# Fitting a minibinder to a mycothiol-dependent enzyme

The surface covered by this binder has an oily centre and a polar rim. Helices and loops bring phenylalanine, methionine, leucine and proline side chains together, with an acidic loop on one side and the protein's C-terminus on another. It belongs to a mycothiol-dependent enzyme of the maleylpyruvate isomerase family, from Actinomycetota.

The target sequence: MTSLADYTAAHRIAYDELTSVIASLSDVQLAAQSLCPDWDIRACVAHAVGIDKALTGWVPDPEDLFDFGIAAQFMEEAASMSPAEFISAVAAIADARVADLESLDPSVVDEPSMTPVGPQAYGNFLQIRVFDLWVHNRDIAIPLGIELPDGGPTAEQALNEVHRSMGYIAGKKIGLEDGMSMTVEVTGGTPRTMHVAVDGRAGLVDSLADPTFTLTADTETFVMLACGRVDPQARIDAGRISWTGDDEWGEKAARNLRFTM

The starting minibinder, 90 residues long: DEFREFLKLVNKFFNEQFGDEFEDLGDDIDSLIIDYDEDDMEDIEDVVKELKKMFKKFEKKHKDDFNSKEKLILQFFMDFFFSFDDDDDD

A model of the two together, with the target as the first chain:
């Protein structure tokens, strides 16, 4: 089980990654397009950390919401900040959130909380936040041509979020049929093998002797395809995602991993 | 059940935040609370898709009624809860 300390360390790593990416950006670079069509780099960053600002000091509650107004206020303020002011504000939000998490009783991860997927344990919400930060760091780094680490605790937790959705991805997005199955081999910095079988419905299983196909991808490629951020064809052409077994279903899987906006 | 409690929370939040502008959407959400089978994941997915469409219509209908901060609050809410599954056109 992932502890509060593990989630906190992953947040710290994600924030350090973020601040290092934006540390030397000019106004022009901050105005460049992120991988999110609606946002330039400044807006993408402000959106991501604005949520964390709103969560700082919020008590987990399955029947209440944190104040989105805090996030909206930061995004408005950030739009007119100089690069130096923006970097400083982002760092301050990051430091405050980490300090907040460090102040909590470790058992808080088991407390019920409203989350993006409805009421769940607060630890699940923290994992979603790590996933969101990890993805948004790549939403800004990839357009800038900046390489980020492909492994570590933050990458593990981001992959955990996709991993728990593999039944949905396999069944609804890829469209595996009853009796079919797939194995995913994630390579690179967060090596992991995931198995999904369809027996009435798609679900994770511990092992497969003879999957219909096996999909292989590095962590960045797998997670960013699952988020719809990168072009499947470009990653296939680059050899960053491939498959063995049933060729048609393997290709369909590589092109239909997306489960988020 | 947990998804019905989520929909009730959504009604409470938006009624408090947007008041009369939310009344028609709130009534439609109340109808969704009654109509679906909480044990059927496909039915829940259909409700989520319909809810997303209803909030997109709400946003568009009231774009001139809301200040910039209110628009951002709505956007954060929609991004927070409706990041699941993607429409062909976005």
């Amino acid at each position: 089980m992932t502890s509060l300390a593990d989630y906190t360390a992953a947040h710290r790593i994600a924030y350090d990654e973020l601040t290092s990416v934006i540390a030397s950006l000019s106004d022009v670079q901050l105005a460049a397009q992120s991988l999110c069509p609606d946002w330039d780099i400044r807006a993408c960053v402000a959106h991501a950390v604005g949520i964390d600002k709103a969560l700082t000091g919020w008590v987990p509650d399955p029947e209440d919401l944190f104040d989105f107004g805090i996030a909206a206020q930061f995004m408005e303020e950030a739009a007119s900040m100089s690069p130096a002011e923006f970097i400083s504000a982002v760092a301050a939000i990051a430091d405050a959130r980490v300090a907040d998490l460090e102040s909590l009783d470790p058992s808080v991860v088991d407390e019920p909380s409203m989350t993006p997927v409805g009421p769940q344990a607060y630890g699940n919400f923290l994992q979603i936040r790590v996933f969101d930060l990890w993805v948004h760091n790549r939403d800004i780094a990839i357009p800038l041509g900046i390489e980020l680490p492909d492994g570590g605790p933050t990458a593990e937790q981001a992959l955990n979020e996709v991993h728990r959705s593999m039944g949905y991805i396999a069944g609804k997005k890829i469209g595996l049929e009853d009796g079919m199955s797939m194995t995913v081999e994630v390579t690179g910095g967060t090596p992991r093998t995931m198995h999904v079988a369809v027996d009435g419905r798609a679900g994770l299983v511990d092992s497969l002797a003879d999957p219909t196909f096996t999909l292989t991808a590095d962590t960045e490629t797998f997670v960013m395809l699952a988020c719809g951020r990168v072009d499947p064809q470009a990653r296939i052409d680059a050899g960053r995602i491939s498959w063995t077994g049933d060729d048609e279903w393997g290709e369909k899987a590589a092109r239909n991993l997306r489960f988020t906006m | 059940d947990e998804f019905r409690e989520f929909l009730k929370l959504v009604n409470k939040f938006f009624n408090e935040q947007f008041g009369d502008e939310f009344e028609d959407l709130g009534d439609d959400i109340d109808s969704l609370i009654i109509d679906y089978d909480e044990d059927d994941m496909e039915d829940i997915e259909d409700v989520v898709k319909e809810l997303k469409k209803m909030f997109k219509k709400f946003e568009k209908k009231h774009k001139d009624d809301f200040n910039s901060k209110e628009k951002l609050i709505l956007q954060f809410f929609m991004d927070f809860f409706f990041s699941f599954d993607d429409d062909d056109d976005d």

Nothing here is measured in a lab: the structures and all effects on binding are a model's predictions.

At the start, the binder's helix 4 lays F76, F77, F80 and F81 across the oily centre. Helix 1 runs beside the target's acidic E63 and D64, and the binder's tail makes backbone hydrogen bonds with target F259 and M261. Each round applies mutations chosen by a script to the running best, which begins as this design.

## The aromatic face of helix 4

What happens when helix 4 takes F77→V, F80→M and F81→V, and the tail takes D85→W? Predicted binding is greatly reduced. The three phenylalanines normally cover a patch that includes target L65, F68, M114 and P116, while binder D85 hydrogen-bonds to target Y168. The model cannot place the variant with confidence. Lost aromatic surface is a plausible cause, though this round cannot separate the four mutations.

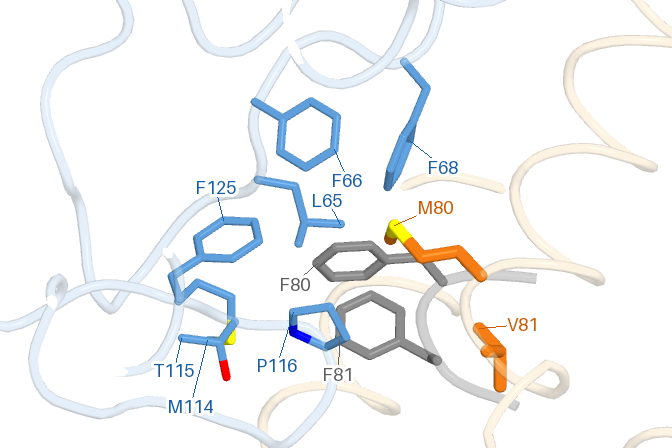
F80→M and F81→V near target L65, F68, M114 and P116, with old side chains in gray, new ones in orange and target residues in blue. Dashes in these pictures mark polar contacts in a single prediction; the text counts only contacts that most of the models share.

What does F80→M do alone? Computed binding again goes down sharply, and no reliable pose emerges. Binder F80 sits among target F66, F68, T115, P116 and F125. Methionine is also hydrophobic, but it is slimmer and more flexible, so the pocket seems to need the broad, rigid shape of a ring.

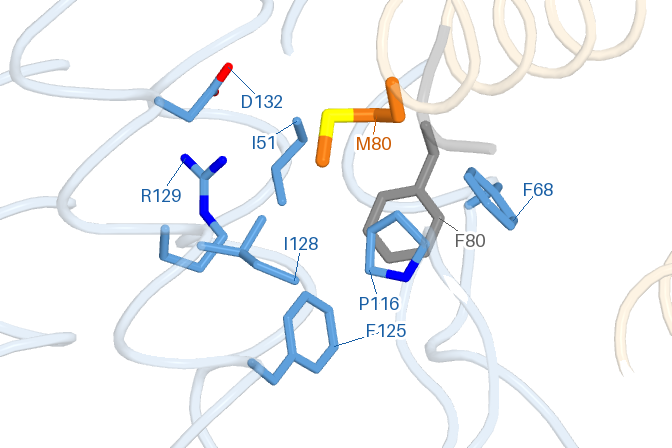
F80→M amid target residues including F68, P116, F125 and I128.

How does the design respond to L9→M in helix 1 and L72→M in helix 4? It comes out behind in the prediction. M9 trades contact with target E63 for M114, and M72 keeps target A72 and M75 while adding E76. Binder K12 gains a salt bridge to target D64, but binder F6 leaves target M114, and hydrogen bonds to target E76 and Y168 disappear. The longer side chains may be unsettling their neighbours.

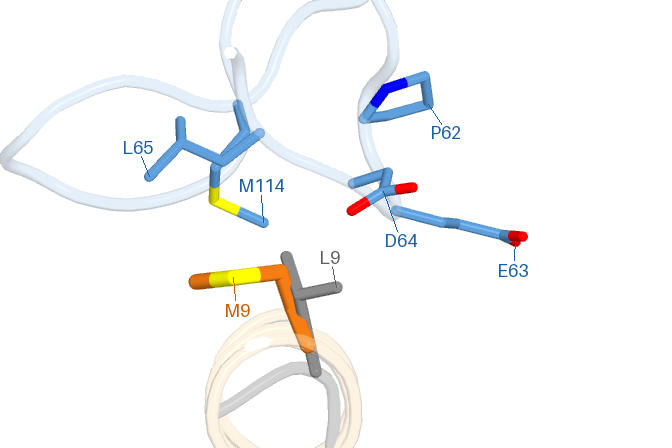
L9→M beside the target's P62 to L65 loop and M114.

And F76→Y, F77→L and F81→A in helix 4, with F84→W just beyond it? This variant is far less likely to bind, by the model, which finds no convincing placement for it. Binder F76 normally occupies a largely nonpolar pocket that includes target I51, F68, A72 and M75, and binder F84 rests on target Y168. Burying a hydroxyl could be costly, as could cutting F81 down to a methyl group. The starting design remains the running best.

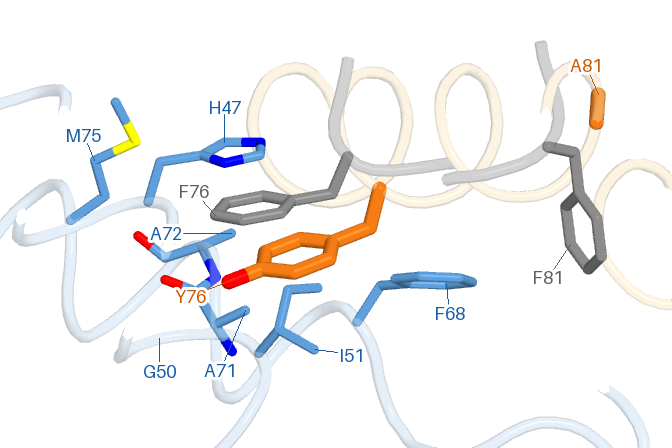
F76→Y and F81→A, with the variant overlaid on the earlier pose, near target H47, I51, F68 and M75.

## The acidic loop and the pockets beside it

What comes of reversing a charge in helix 1 with E5→K? Predicted binding is improved. E5 has no lasting contact with the target, whereas K5 forms a salt bridge with target E63. Placing a positive charge beside an acidic loop probably explains the gain, although binder D85 also rearranges and pairs with target R258. K5 is carried forward.

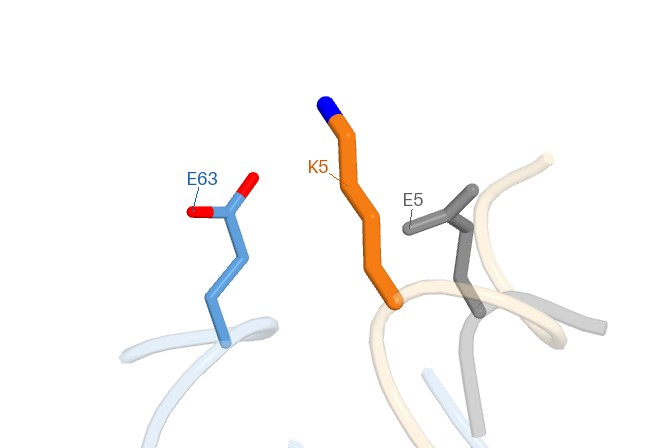
E5→K next to target E63.

With K5 in place, how do L9→V, F77→L, F80→T and the tail mutation D87→Y fare? They fall far behind in the prediction, with no dependable pose. Previously, binder L9 lies along the acidic loop, F77 touches target F68, and D87 only grazes target K172. Small, polar threonine is an unlikely substitute for the F80 ring, making it the leading suspect given the earlier F80→M result.

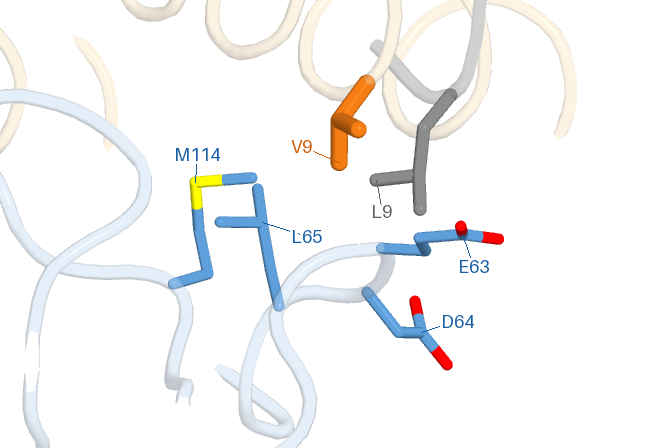
L9→V beside target E63, D64, L65 and M114.

What if L9→V is paired with F76→L in helix 4? Computed binding goes up, and both mutations join the running best. V9 keeps target E63 and L65 and exchanges D64 for M114. L76 gives up target I51 but still meets H47, F68, A71, A72 and M75. Smaller hydrophobic side chains may let the helices seat more comfortably, but neither mutation can claim the gain alone.

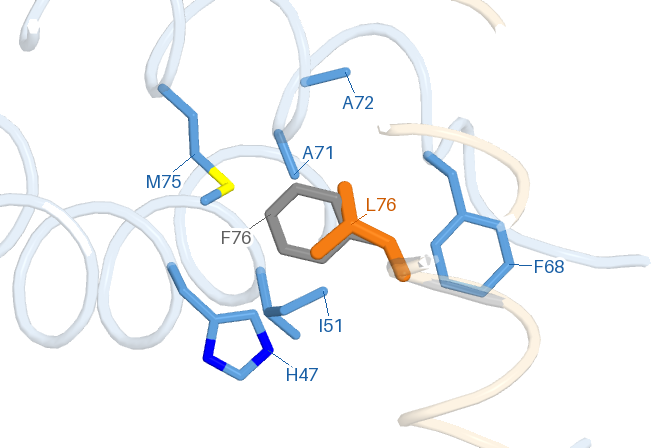
F76→L among target H47, I51, F68, A71, A72 and M75.

Where do E2→G in helix 1, M41→E in helix 3, and Q75→A and F77→I in helix 4 lead? The result is expected to be a much weaker binder. G2 only brushes target P119, and A75 loses the glutamine's contact with target W39. I77 still reaches target F68, but binder I73 loses that residue and binder F81 loses target M114. New salt bridges, including one from E41 to target R201, apparently cannot make up for looser central packing.

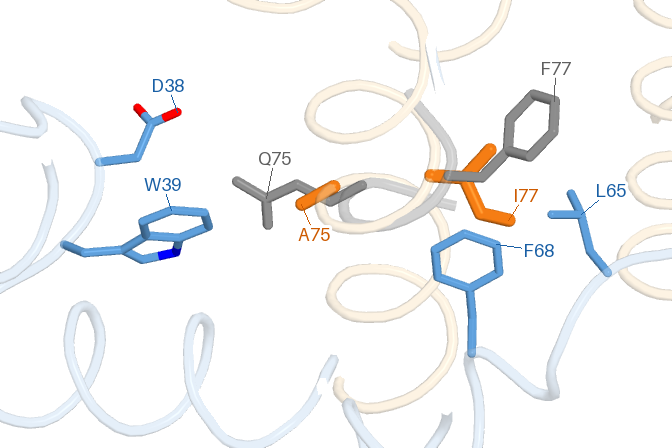
F77→I and Q75→A with target D38, W39, L65 and F68.

How about K5→H together with S68→H, F77→Y and F81→V along helix 4? Predicted binding drops steeply. H5 replaces the salt bridge to target E63 with a hydrogen bond, H68 keeps a hydrogen bond to target E76, and Y77 adds target L65. V81, however, hardly reaches target P116, where phenylalanine spans L65, M114 and P116. That gap and the lost charge pair are both reasonable explanations.

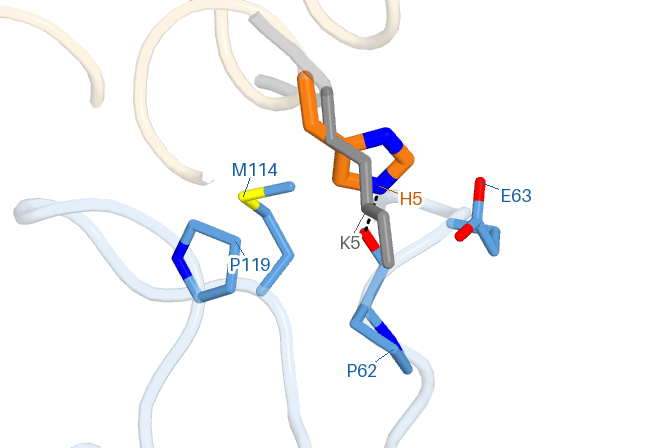
K5→H near target P62, E63, M114 and P119.

What is the effect of K5→I with F81→Y? Predicted binding is essentially unchanged, and the running best keeps K5 and F81. I5 touches target E63 without a salt bridge, while Y81 holds target L65 and P116 and swaps M114 for F68. Position 81 appears to tolerate another large ring, though the two mutations could be offsetting each other.

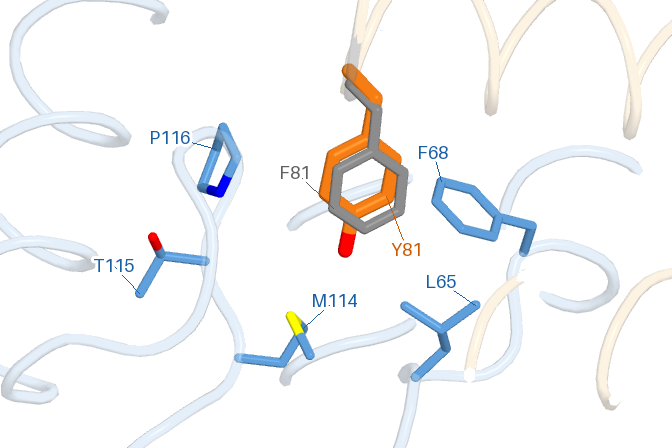
F81→Y against target L65, F68, M114 and P116.

## The tail and the end of helix 4

What follows from E2→G, K8→R and Q17→H in helix 1, plus D85→Y in the tail? This design comes out ahead in the prediction, and all four mutations are carried forward. R8 forms a salt bridge with target E63 as binder K5 loses its own, while G2 and H17 make only glancing contacts.

In the tail, Y85 gives up the aspartate's salt bridges to target K173 and R258. It lies against target S165, Y168 and F259, hydrogen-bonds to S165 and preserves the backbone bonds. Tyrosine's ring and hydroxyl seem suited to this partly aromatic, partly polar site, but the credit belongs to the set.

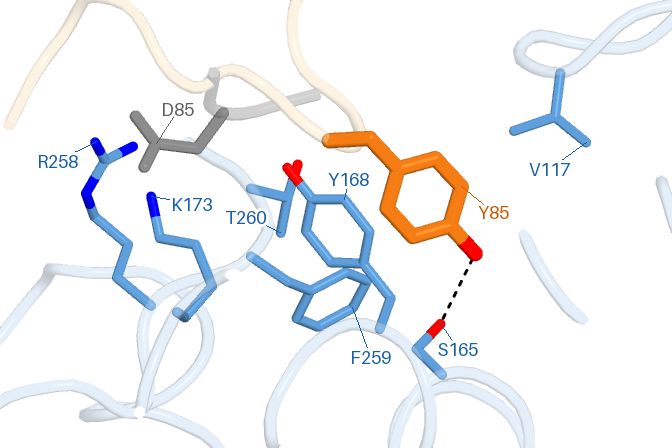
D85→Y among target S165, Y168, K173, R258 and F259.

How does this running best take K12→R, Q75→M, L76→K and S83→G? Computed binding goes down heavily, and the model settles on no trustworthy pose. Before the change, binder K12 pairs with target D64, Q75 skims target D38 and W39, and S83 makes backbone bonds with target T260 and M261. Lysine at 76 would put a charge in a mostly oily pocket, which is the likeliest problem. Glycine at 83 may also loosen the tail.

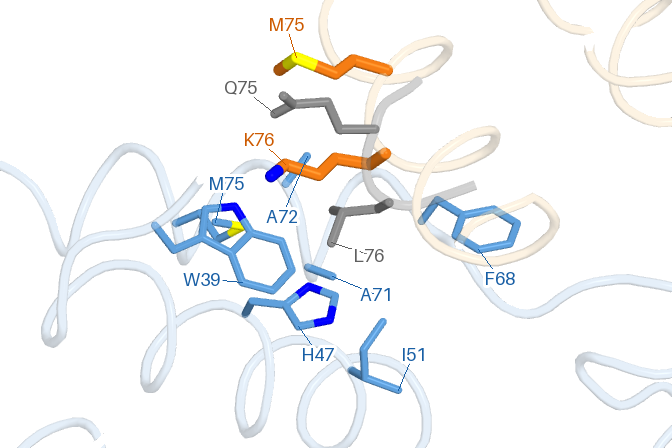
L76→K and Q75→M with target W39, H47, F68, A72 and M75.

What about S68→V, L76→F and F81→H in helix 4, with F84→Y in the tail? By the model, the variant is much less likely to bind. The pose shifts, moving F76 into the pocket that binder F80 otherwise fills. V68 cannot keep serine's hydrogen bond to target E76, and H81 leaves its usual patch for target V117. F84, which in the running best nestles among residues including target V117, I128, F131 and F259, becomes a tyrosine with only marginal contacts. Since the starting design also has F76, that ring alone is unlikely to explain the shift.

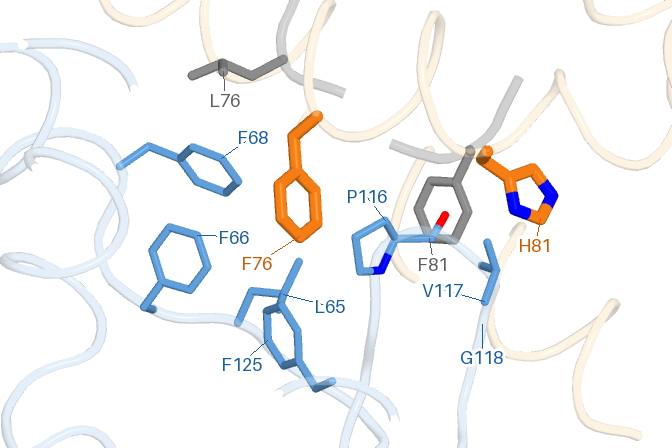
L76→F and F81→H, with the old binder overlaid on the new pose, near target L65, F68, P116, V117 and F125.

## Along the two contact helices

Does L74→I, in helix 4, make a difference? Predicted binding is reduced. Neither side chain has a steady contact with the target, so direct contacts do not explain it. Isoleucine branches close to the backbone and may alter the binder's own packing. Helix 1 does rearrange, with K5 replacing R8 as the salt-bridge partner of target E63.

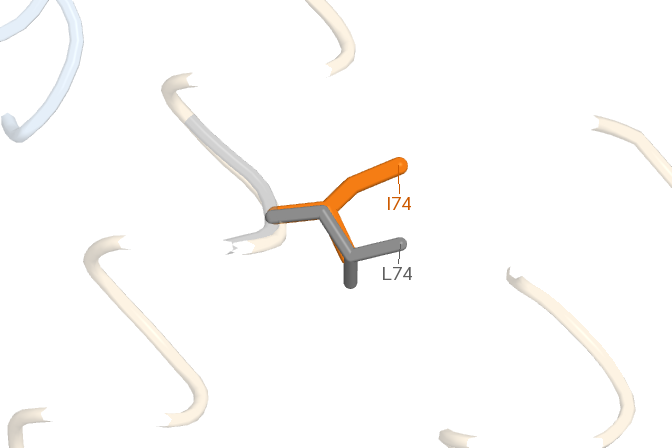
L74→I, with no target residue near enough to show.

What does F6→M do in helix 1? The variant is expected to be a weaker binder. Both side chains rest on target M114, but the salt bridge to target E63 again passes from binder R8 to K5, and binder K12 stops packing against target D64. The ring may position helix 1 in a way that flexible methionine does not.

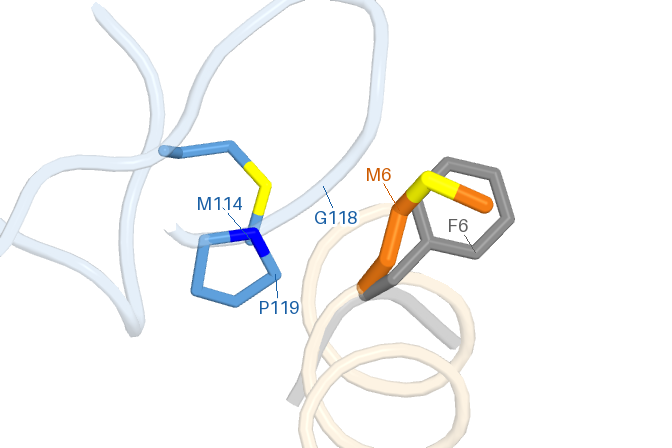
F6→M beside target M114, G118 and P119.

And K12→R by itself, further along helix 1? Computed binding holds about level, so K12 stays. Arginine preserves the salt bridge to target D64 and trades packing there for a hydrogen bond to the backbone of target E63. Either positive side chain seems to serve, which suggests that this mutation is not what sinks the earlier set containing L76→K.

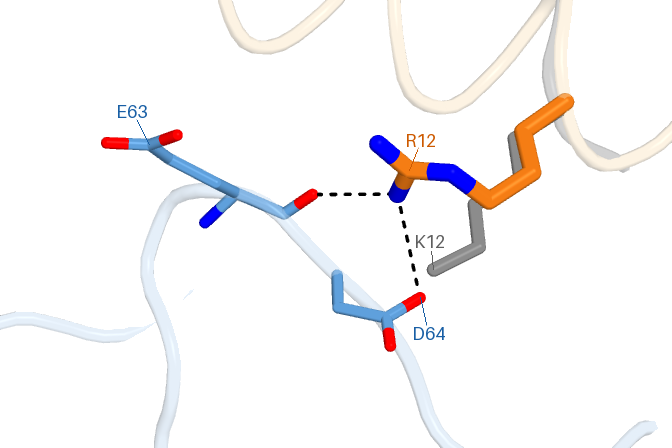
K12→R next to target E63 and D64.

What happens with I73→T and F81→P in helix 4, and F84→V and D87→E in the tail? Predicted binding is severely reduced, and the binder's placement becomes uncertain. In the running best, I73 meets target F68, G69 and A72, F81 and F84 cover hydrophobic patches, and D87 hydrogen-bonds to target Y168. Threonine adds polarity, valine removes bulk and proline tends to disrupt a helix, so several causes are plausible.

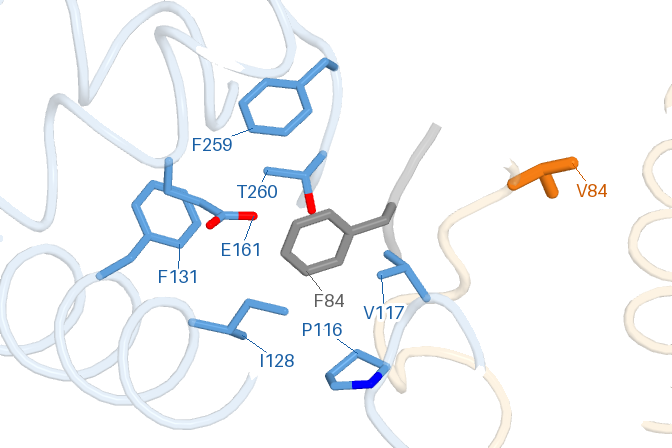
F84→V, with the variant overlaid on the earlier pose, near target P116, V117, I128, F131 and F259.

## The interface as a whole

The best design overall carries E2→G, E5→K, K8→R, L9→V, Q17→H, F76→L and D85→Y. It comes out far ahead of the start in the prediction, with a confidently modelled interface.

Its sequence: DGFRKFLRVVNKFFNEHFGDEFEDLGDDIDSLIIDYDEDDMEDIEDVVKELKKMFKKFEKKHKDDFNSKEKLILQLFMDFFFSFYDDDDD

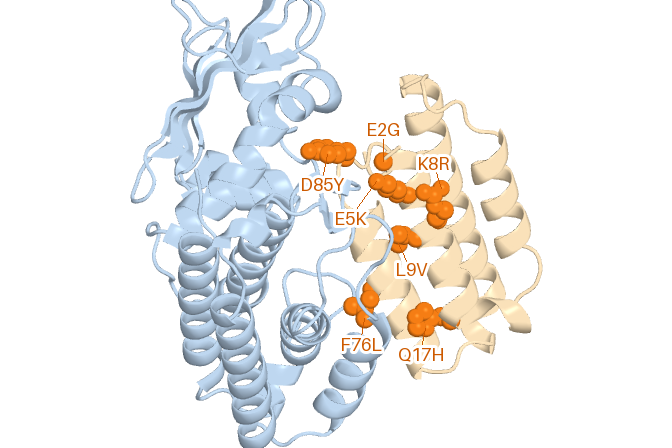
The whole final complex, with the target in pale blue, the binder in pale orange and side chains that differ from the start as orange spheres.

The predictions favor a hydrophobic face on helix 4, built from I73, L76, F77, F80 and F81 and extended by F84. The clearest case is F80, where even methionine is very costly. Position 76 accommodates leucine or phenylalanine, with leucine in the best design, and position 81 appears to want a large aromatic ring.

On helix 1, they favor phenylalanine at 6, a compact hydrophobic residue at 9, and positive side chains at 5, 8 and 12 facing target E63 and D64. The favored tail keeps its backbone bonds to the target's C-terminus and sets Y85 against target Y168 and F259.

The predictions argue against shrinking the rings at 77, 80, 81 and 84, placing a charge at 76 or putting proline in helix 4, though much of that evidence comes from combined mutations. They also favor keeping L74, even though it makes no steady contact with the target.